Designing a minibinder against a PIN domain protein from Spirochaetales

The target is a predicted nucleic acid-binding protein from Spirochaetales that contains a PIN domain; the sequence used here may be just one domain of it.

Target sequence: MSEIIIDSVCILEFLLNRKSKEVVQNTVGKSRLLAPDCLPCEIGNAVSKLIKKSLITVVDGVAVYHELARIPIRFIEPDIPSSIVIAGESGCSAYEAYYISLAKQLSLPLFTMNENMKEIAISRGVKCL

The starting design is a helical minibinder of 88 residues: MSDKERLKKAFRKVPEKDLRDAAENMREYVEEYKAEGKLTRKKAGVYIAGIFWLWGYEEVDVDEVEEAAANTDPEEVVEYLEEVLAEL

Co-folded model of the target and the binder:
């Protein structure tokens, strides 16, 4: 069974039934999904922003988070020292570095819709989907 | 209807190739989480239902699968997947 690292934007596209939901499903296929254990917090942050903009209700936001628990994702504690090095050398955020570091450590492809993360990951030898 | 019958009924709605992939995925999950001391019926039930939800099998009632699997030993869930595969 193949494995991929997936970012929070891709997951949110699926949870919110956005335009890219089918692209997410097709790209992940039947691969096992892995992510840094910060991903749930990133979803919470994204949902809170949507609530603040009145794009969804508080009730909807909580429901989205509960639906996250139904996606079969294995969460991995990020290697913080390695991530700090990547962030310092590349100028990316710590969160972007967590994904890149995990993908590199496990030698797994990264699926992200974040162009900055993708560009830096490729420059560091990570295959991007 | 027993939980076994509920699960096998749902699994028969999945095409053979995809059911084979689900059985492999579930077996790996069970082995890994058992080795780590993290395997529970509830979490395993969420996991197998989530596979079918993520893969887009609309004919599978994922709530039914989650509920039935939550009352079933995770190793038996793998066994039932394999039993349905053997029928095909």
């Amino acid at each position: 069974m193949s494995e991929i690292i997936i970012d929070s934007v891709c997951i949110l596209e699926f949870l919110l039934n956005r335009k890219s939901k089918e692209v997410v499903q097709n790209t992940v296929g039947k691969s096992r999904l892995l992510a840094p254990d910060c991903l749930p917090c990133e979803i919470g942050n994204a949902v809170s922003k949507l609530i603040k903009k009145s794009l969804i209700t508080v009730v909807d936001g909580v429901a989205v988070y509960h639906e996250l628990a139904r996606i079969p994702i294995r969460f991995i504690e990020p290697d913080i020292p390695s991530s700090i090095v990547i962030a310092g050398e590349s100028g990316c955020s710590a969160y972007e570095a967590y994904y890149i570091s995990l993908a590199k450590q496990l030698s797994l492809p990264l699926f992200t819709m974040n162009e900055n993360m993708k560009e830096i990951a490729i420059s560091r030898g990570v295959k991007c989907l | 209807m027993s939980d076994k019958e509920r699960l096998k009924k749902a699994f028969r709605k999945v095409p053979e190739k995809d059911l084979r992939d689900a059985a492999e995925n579930m077996r790996e999950y069970v082995e890994e989480y058992k080795a780590e001391g993290k395997l529970t019926r509830k979490k395993a039930g969420v996991y197998i239902a989530g596979i079918f939800w993520l893969w887009g099998y609309e004919e599978v009632d994922v709530d039914e699968v989650e509920e039935a699997a939550a009352n079933t030993d995770p190793e038996e869930v793998v066994e039932y997947l394999e039993e349905v595969l053997a029928e095909l």

The site on the target combines nonpolar side chains, including M1, F14, L33, I71 and P72, with the positively charged K30, R32, R70 and R74. At the outset, the binder's second helix faces M1, K30, R32 and R74, its third helix lies against the nonpolar patch around F14 and P72, and its fourth reaches R70.

All structures and effects on binding described here are computational predictions, not measurements. Each candidate is made from the running best and compared with it.

The first candidate carries D21I, and predicted affinity rises sharply. In the binder's second helix, D21 forms a salt bridge with the target's K30. Isoleucine gives up that charge pair but stays against K30 and also reaches the target's M1. Lysine has a long hydrocarbon stem, so covering it and the neighbouring methionine plausibly repays more than an exposed salt bridge does. D21I is carried forward.

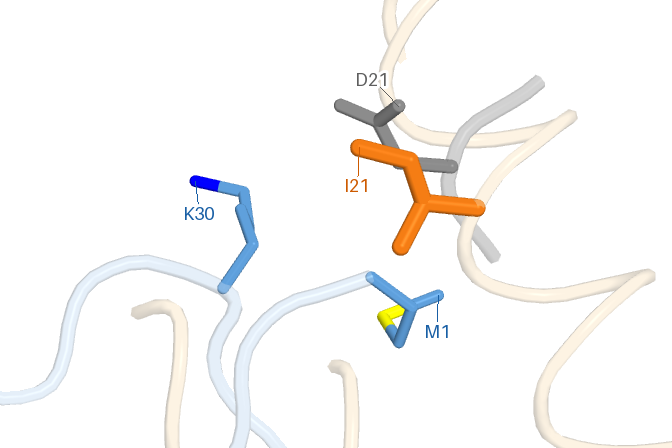
D21I beside target M1 and K30, with the old side chain in gray, the new one in orange and the target's residues in blue. Throughout, dashed lines are the polar contacts of just the one model drawn; some don't hold up in repeat predictions, and the text doesn't count them.

With G56L, the modelled interaction gets much weaker. The binder's G56 sits in the loop after the third helix and only grazes the target's Q25, and leucine does no more. Meanwhile, binder N25 loses touch with target M1, and binder E28 with target R32. Glycine allows backbone shapes that leucine finds costly, so the loop may need that freedom. The running best is unchanged.

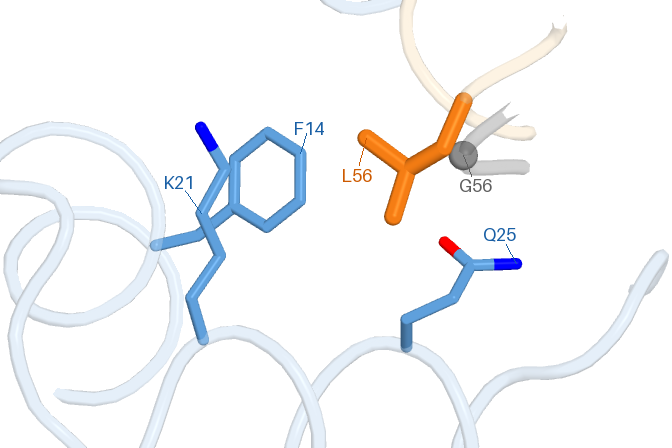
G56L with target F14, K21 and Q25.

Next comes N25L, for which predicted affinity decreases. The binder's N25, in the second helix, rests against the target's M1. Leucine keeps that contact and adds the target's R32, while binder E28 loses its contact with R32. A purely nonpolar group may be a poor neighbour for this arginine, although the contacts do not settle the cause. Asparagine stays.

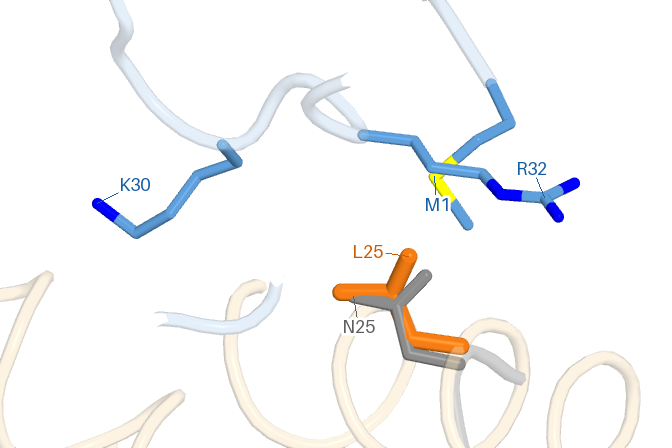
N25L with target M1, K30 and R32.

E32A+L54M brings a steep fall in predicted affinity. In the running best, binder E32 pairs with the target's R74, while L54, in the third helix, lies against target F14 and hydrogen-bonds through its backbone to target Q25. The candidate cannot be placed on the target with confidence, so its new contacts are unknown. It removes a charge and reshapes a nonpolar contact at once, and either could be responsible. Neither mutation is kept.

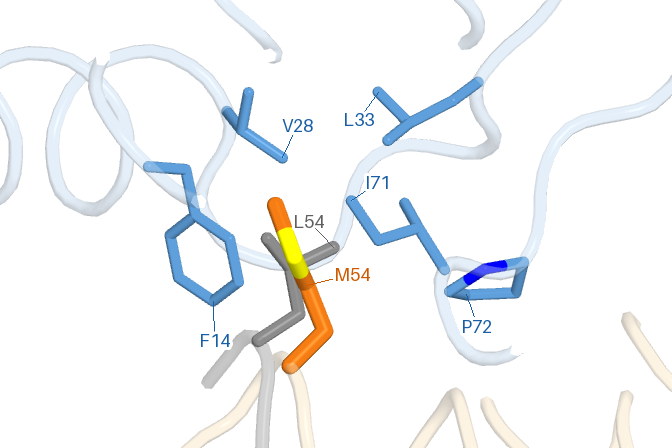
L54M with target F14, V28, L33, I71 and P72.

For E32Y+D63I, the modelled interaction is far weaker. Binder E32 and D63, the latter in the fourth helix, form salt bridges with the target's R74 and R70 respectively. Neither tyrosine nor isoleucine can supply the negative charge, and no reliable bound arrangement emerges. Losing acidic partners for these arginines is a reasonable explanation, but the two effects cannot be separated. The pair is discarded.

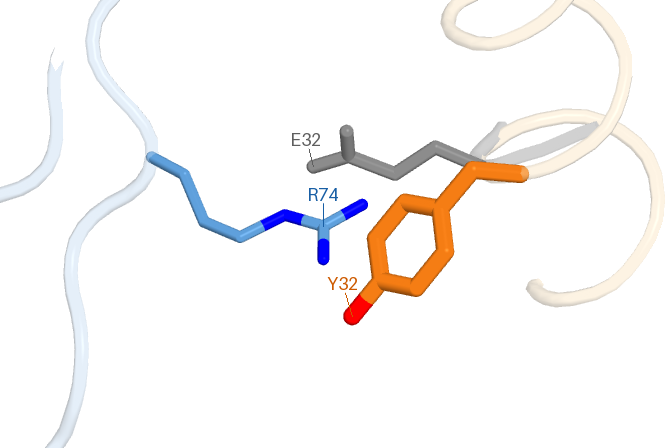
E32Y near target R74, with the variant laid onto the earlier design's pose.

Y29D lowers predicted affinity substantially. The binder's Y29, in the second helix, lies against the target's P72, and aromatic rings fit well against proline. Aspartate trades this contact for a salt bridge with the target's R32, while binder E28 loses touch with that arginine. The new charge pair apparently cannot make up for the lost ring, even on a site this rich in positive charge. Tyrosine is retained.

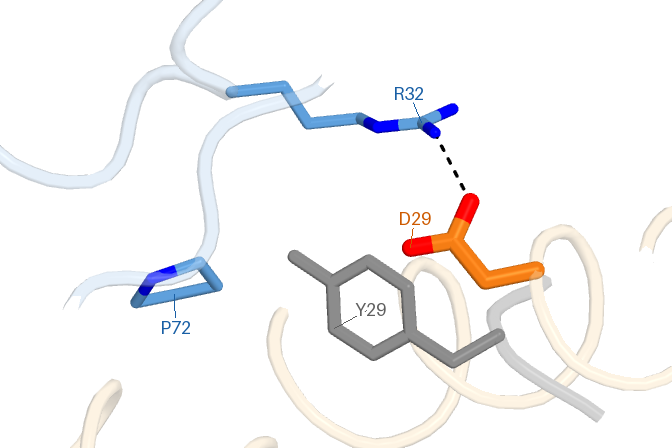
Y29D with target R32 and P72.

With N25H, predicted affinity increases. Like leucine at this position, histidine touches the target's M1 and R32, but it also forms a hydrogen bond to the backbone of target K30, which neither asparagine nor leucine makes. The combination of a flat ring and a well-placed polar atom probably explains the gain. Binder E24 loses contact with M1, and E28 with R32, so losing the latter contact is not by itself enough to lower predicted affinity. N25H joins D21I in the running best.

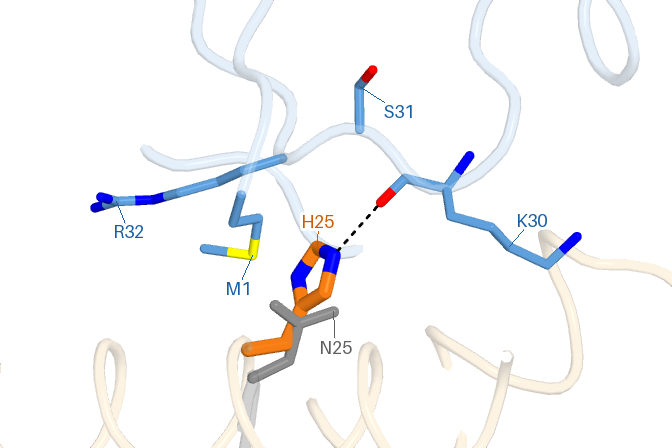
N25H with target M1, K30, S31 and R32.

The candidate E28D+G50T shows a large drop in predicted affinity. Binder E28 rests against the target's M1, whereas the shorter aspartate only brushes M1 and R32. In the third helix, G50 lies just within reach of the target's R70 and P72; threonine presses against P72 and hydrogen-bonds to the backbone of R70.

Other contacts shift too. Binder E24 gains contact with M1, including a hydrogen bond to its backbone, and binder V46 meets R70. However, binder W53 loses the target's R70 and I71, and L54 loses its backbone hydrogen bond to Q25. The added bulk at position 50 may push the helix off its seat, though the shortened acid could also contribute. Both mutations are dropped.

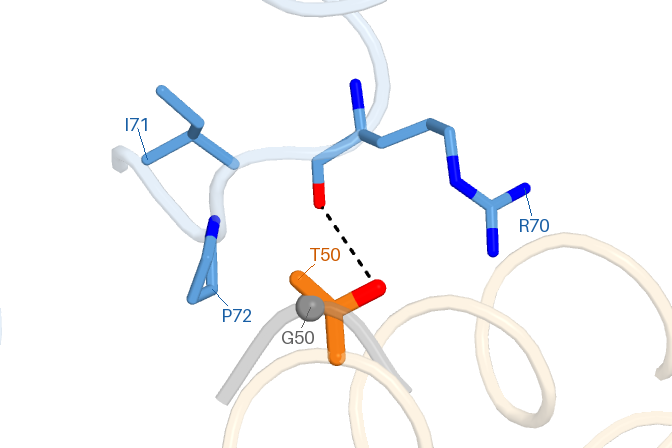
G50T with target R70, I71 and P72.

W53Y leaves predicted affinity about the same. The binder's W53, in the third helix, sits among the target's F14, E67, R70 and I71. Tyrosine keeps the contacts with F14, R70 and I71 and offers a hydrogen bond to E67, while binder I51 loses touch with target P72. The gains and losses seem to balance, suggesting that either aromatic ring can serve here. The running best keeps tryptophan.

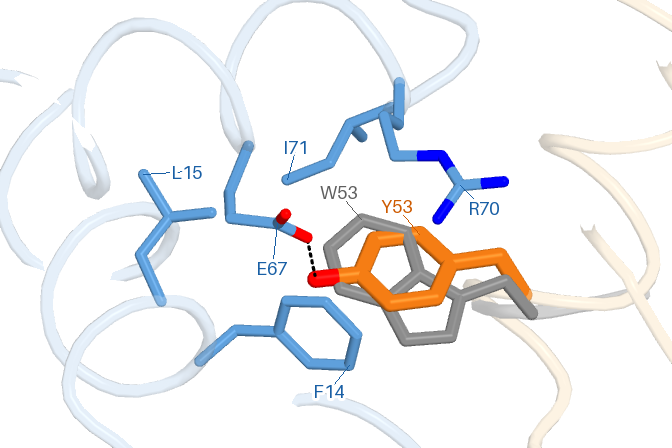
W53Y with target F14, L15, E67, R70 and I71.

Under H25E+W55F, the modelled interaction weakens greatly. Binder H25 touches the target's M1 and R32 and bonds to the backbone of K30, while W55, in the third helix, lies along K30. The candidate has no dependable placement on the target. Charged glutamate cannot donate a hydrogen bond as histidine can, and phenylalanine is smaller than tryptophan and lacks its ring NH. Either change could undermine the hold around K30, and neither is adopted.

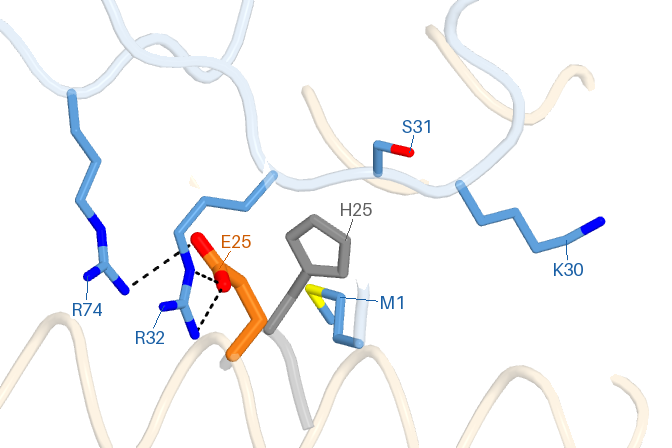
H25E with target M1, K30, S31, R32 and R74.

E32A on its own makes predicted affinity fall steeply. In the current running best, binder E32 forms a salt bridge with the target's R32; in earlier models it also reaches R74. Alanine makes only a glancing contact with R74, and binder E28 loses the target's M1. This points to a need for an acid near these arginines, and fits both earlier candidates that replace E32. It also means that their outcomes say little about L54M or D63I. Glutamate remains.

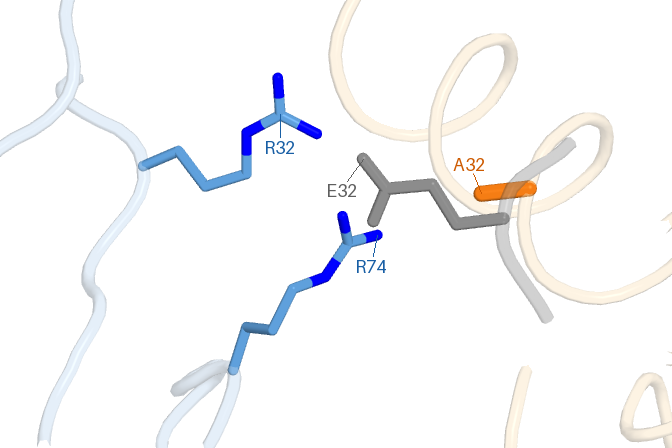
E32A with target R32 and R74.

After W55S, predicted affinity is far lower. The broad ring of binder W55 covers the target's K30, and with serine in its place the binder finds no convincing position on the target. Serine is probably too small to cover the lysine's stem, and the binder's own folding may suffer as well. Because this mutation is made alone, it shows directly that the prediction depends on position 55. Tryptophan stays.

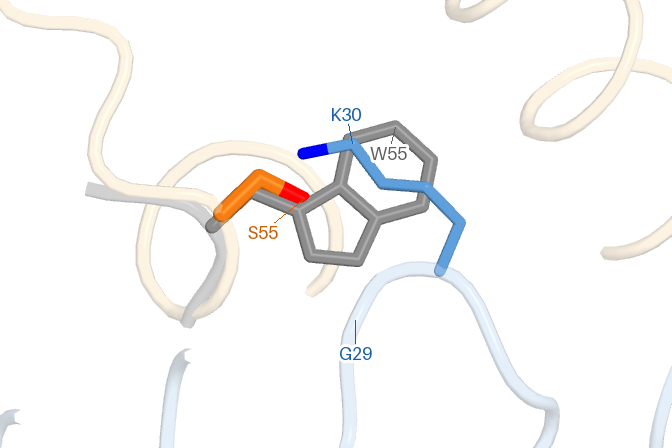
W55S with target G29 and K30.

E28W makes the modelled interaction much weaker. Binder E28 touches the target's M1, whereas tryptophan lies against the target's R32 and R74. Binder E24, V46 and W53 gain contacts with M1, R70 and L15 respectively, but E32 loses its salt bridge with R32, and W53 loses I71. The large ring seems to intrude on the arginines that E32 needs, while also removing a nearby negative charge. The mutation is not kept.

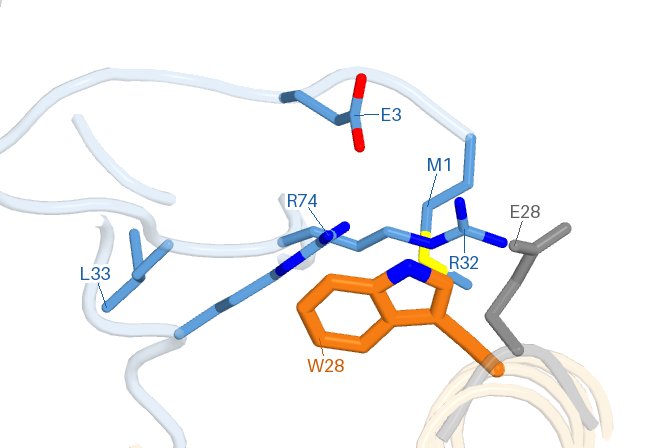
E28W with target M1, E3, R32, L33 and R74.

Predicted affinity decreases markedly with D63P+E66D. Both original residues, in the binder's fourth helix, form salt bridges with the target's R70. Proline makes no lasting contact with the target, but the shorter D66 still pairs with R70, and binder D61 now does too. Since the arginine still has acidic partners, lost charge pairing is an incomplete explanation. Proline may distort the helix, or the shorter acid may impose a poorer geometry. The running best stands.

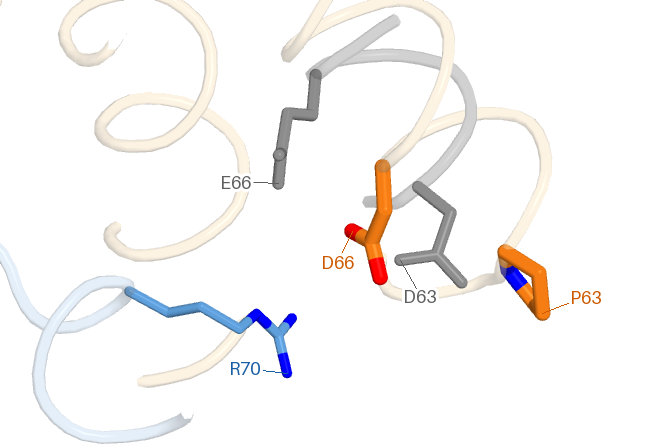
D63P+E66D with target R70.

With D3S+V46L, the modelled interaction gets stronger. Position 3, in the binder's first helix, has no steady contact with the target as either aspartate or serine. In the third helix, V46 only skims the target's A69 and R70, while the longer leucine settles against both. This added contact is the likelier source of the gain, and leucine also favors helices more than valine does, but neither mutation is tested alone. Both are carried forward.

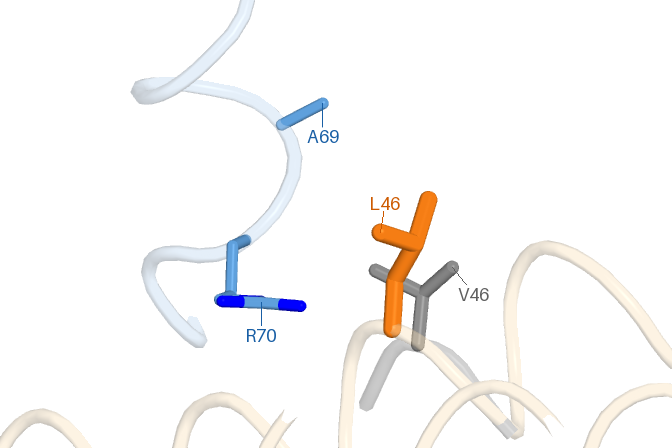
V46L with target A69 and R70.

K8E+E58T produces no appreciable change in predicted affinity. Position 8 is in the binder's first helix and position 58 in a loop, and neither engages the target consistently before or after mutation. That fits the neutral outcome, even though both mutations alter charge. They are not retained.

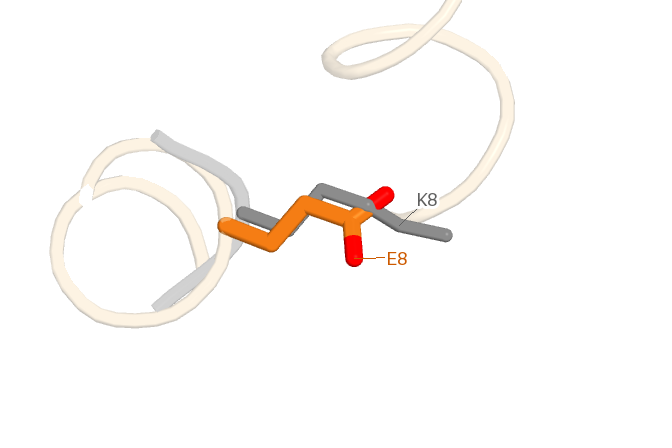
K8E, with no target residue close enough to be drawn.

The best design overall is therefore the start with D3S+D21I+N25H+V46L. Its predicted affinity is far higher than that of the starting design, and its interface is modelled with confidence.

Final sequence: MSSKERLKKAFRKVPEKDLRIAAEHMREYVEEYKAEGKLTRKKAGLYIAGIFWLWGYEEVDVDEVEEAAANTDPEEVVEYLEEVLAEL

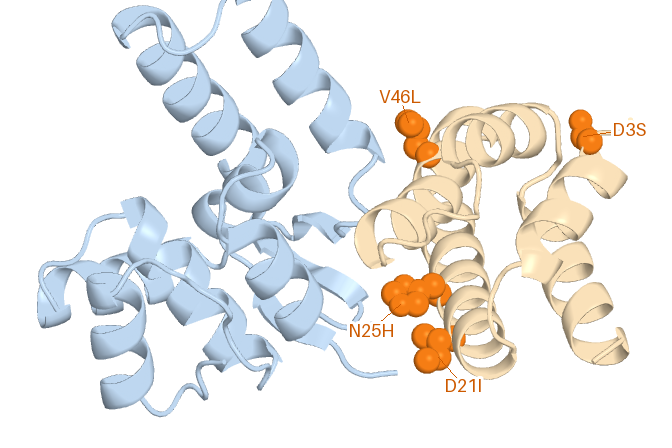
The whole final complex, with the target in pale blue, the binder in pale orange and the side chains that differ from the start as orange spheres.

The predictions favor a binder that covers the target's nonpolar surfaces while keeping acids beside its arginines. Around target M1 and K30, they favor a nonpolar isoleucine at binder position 21, a histidine at 25 that can bond to the target's backbone, and a large tryptophan at 55. Target R32 and R74 are best met by glutamates at 28, 32 and 36, with the clearest evidence for E32, while D63 and E66 pair with target R70.

Over the patch around target F14, I71 and P72, the predictions favor an aromatic ring at binder position 53, either tryptophan or tyrosine, and tyrosine over aspartate at 29. Binder Y47, I51 and L54 complete this surface, though none is varied alone, and leucine at 46 probably helps by reaching target A69 and R70.

The changes to avoid, by these predictions, are removing the acid at 32, shrinking 55 to serine, placing leucine at 25, and adding bulk at 28 or at the loop glycine 56. Enlarging G50 and putting proline in the fourth helix are also suspect, although each is seen only alongside another mutation. On this target, a new hydrogen bond or salt bridge is not enough to raise predicted affinity if it costs the contacts that already seat the binder.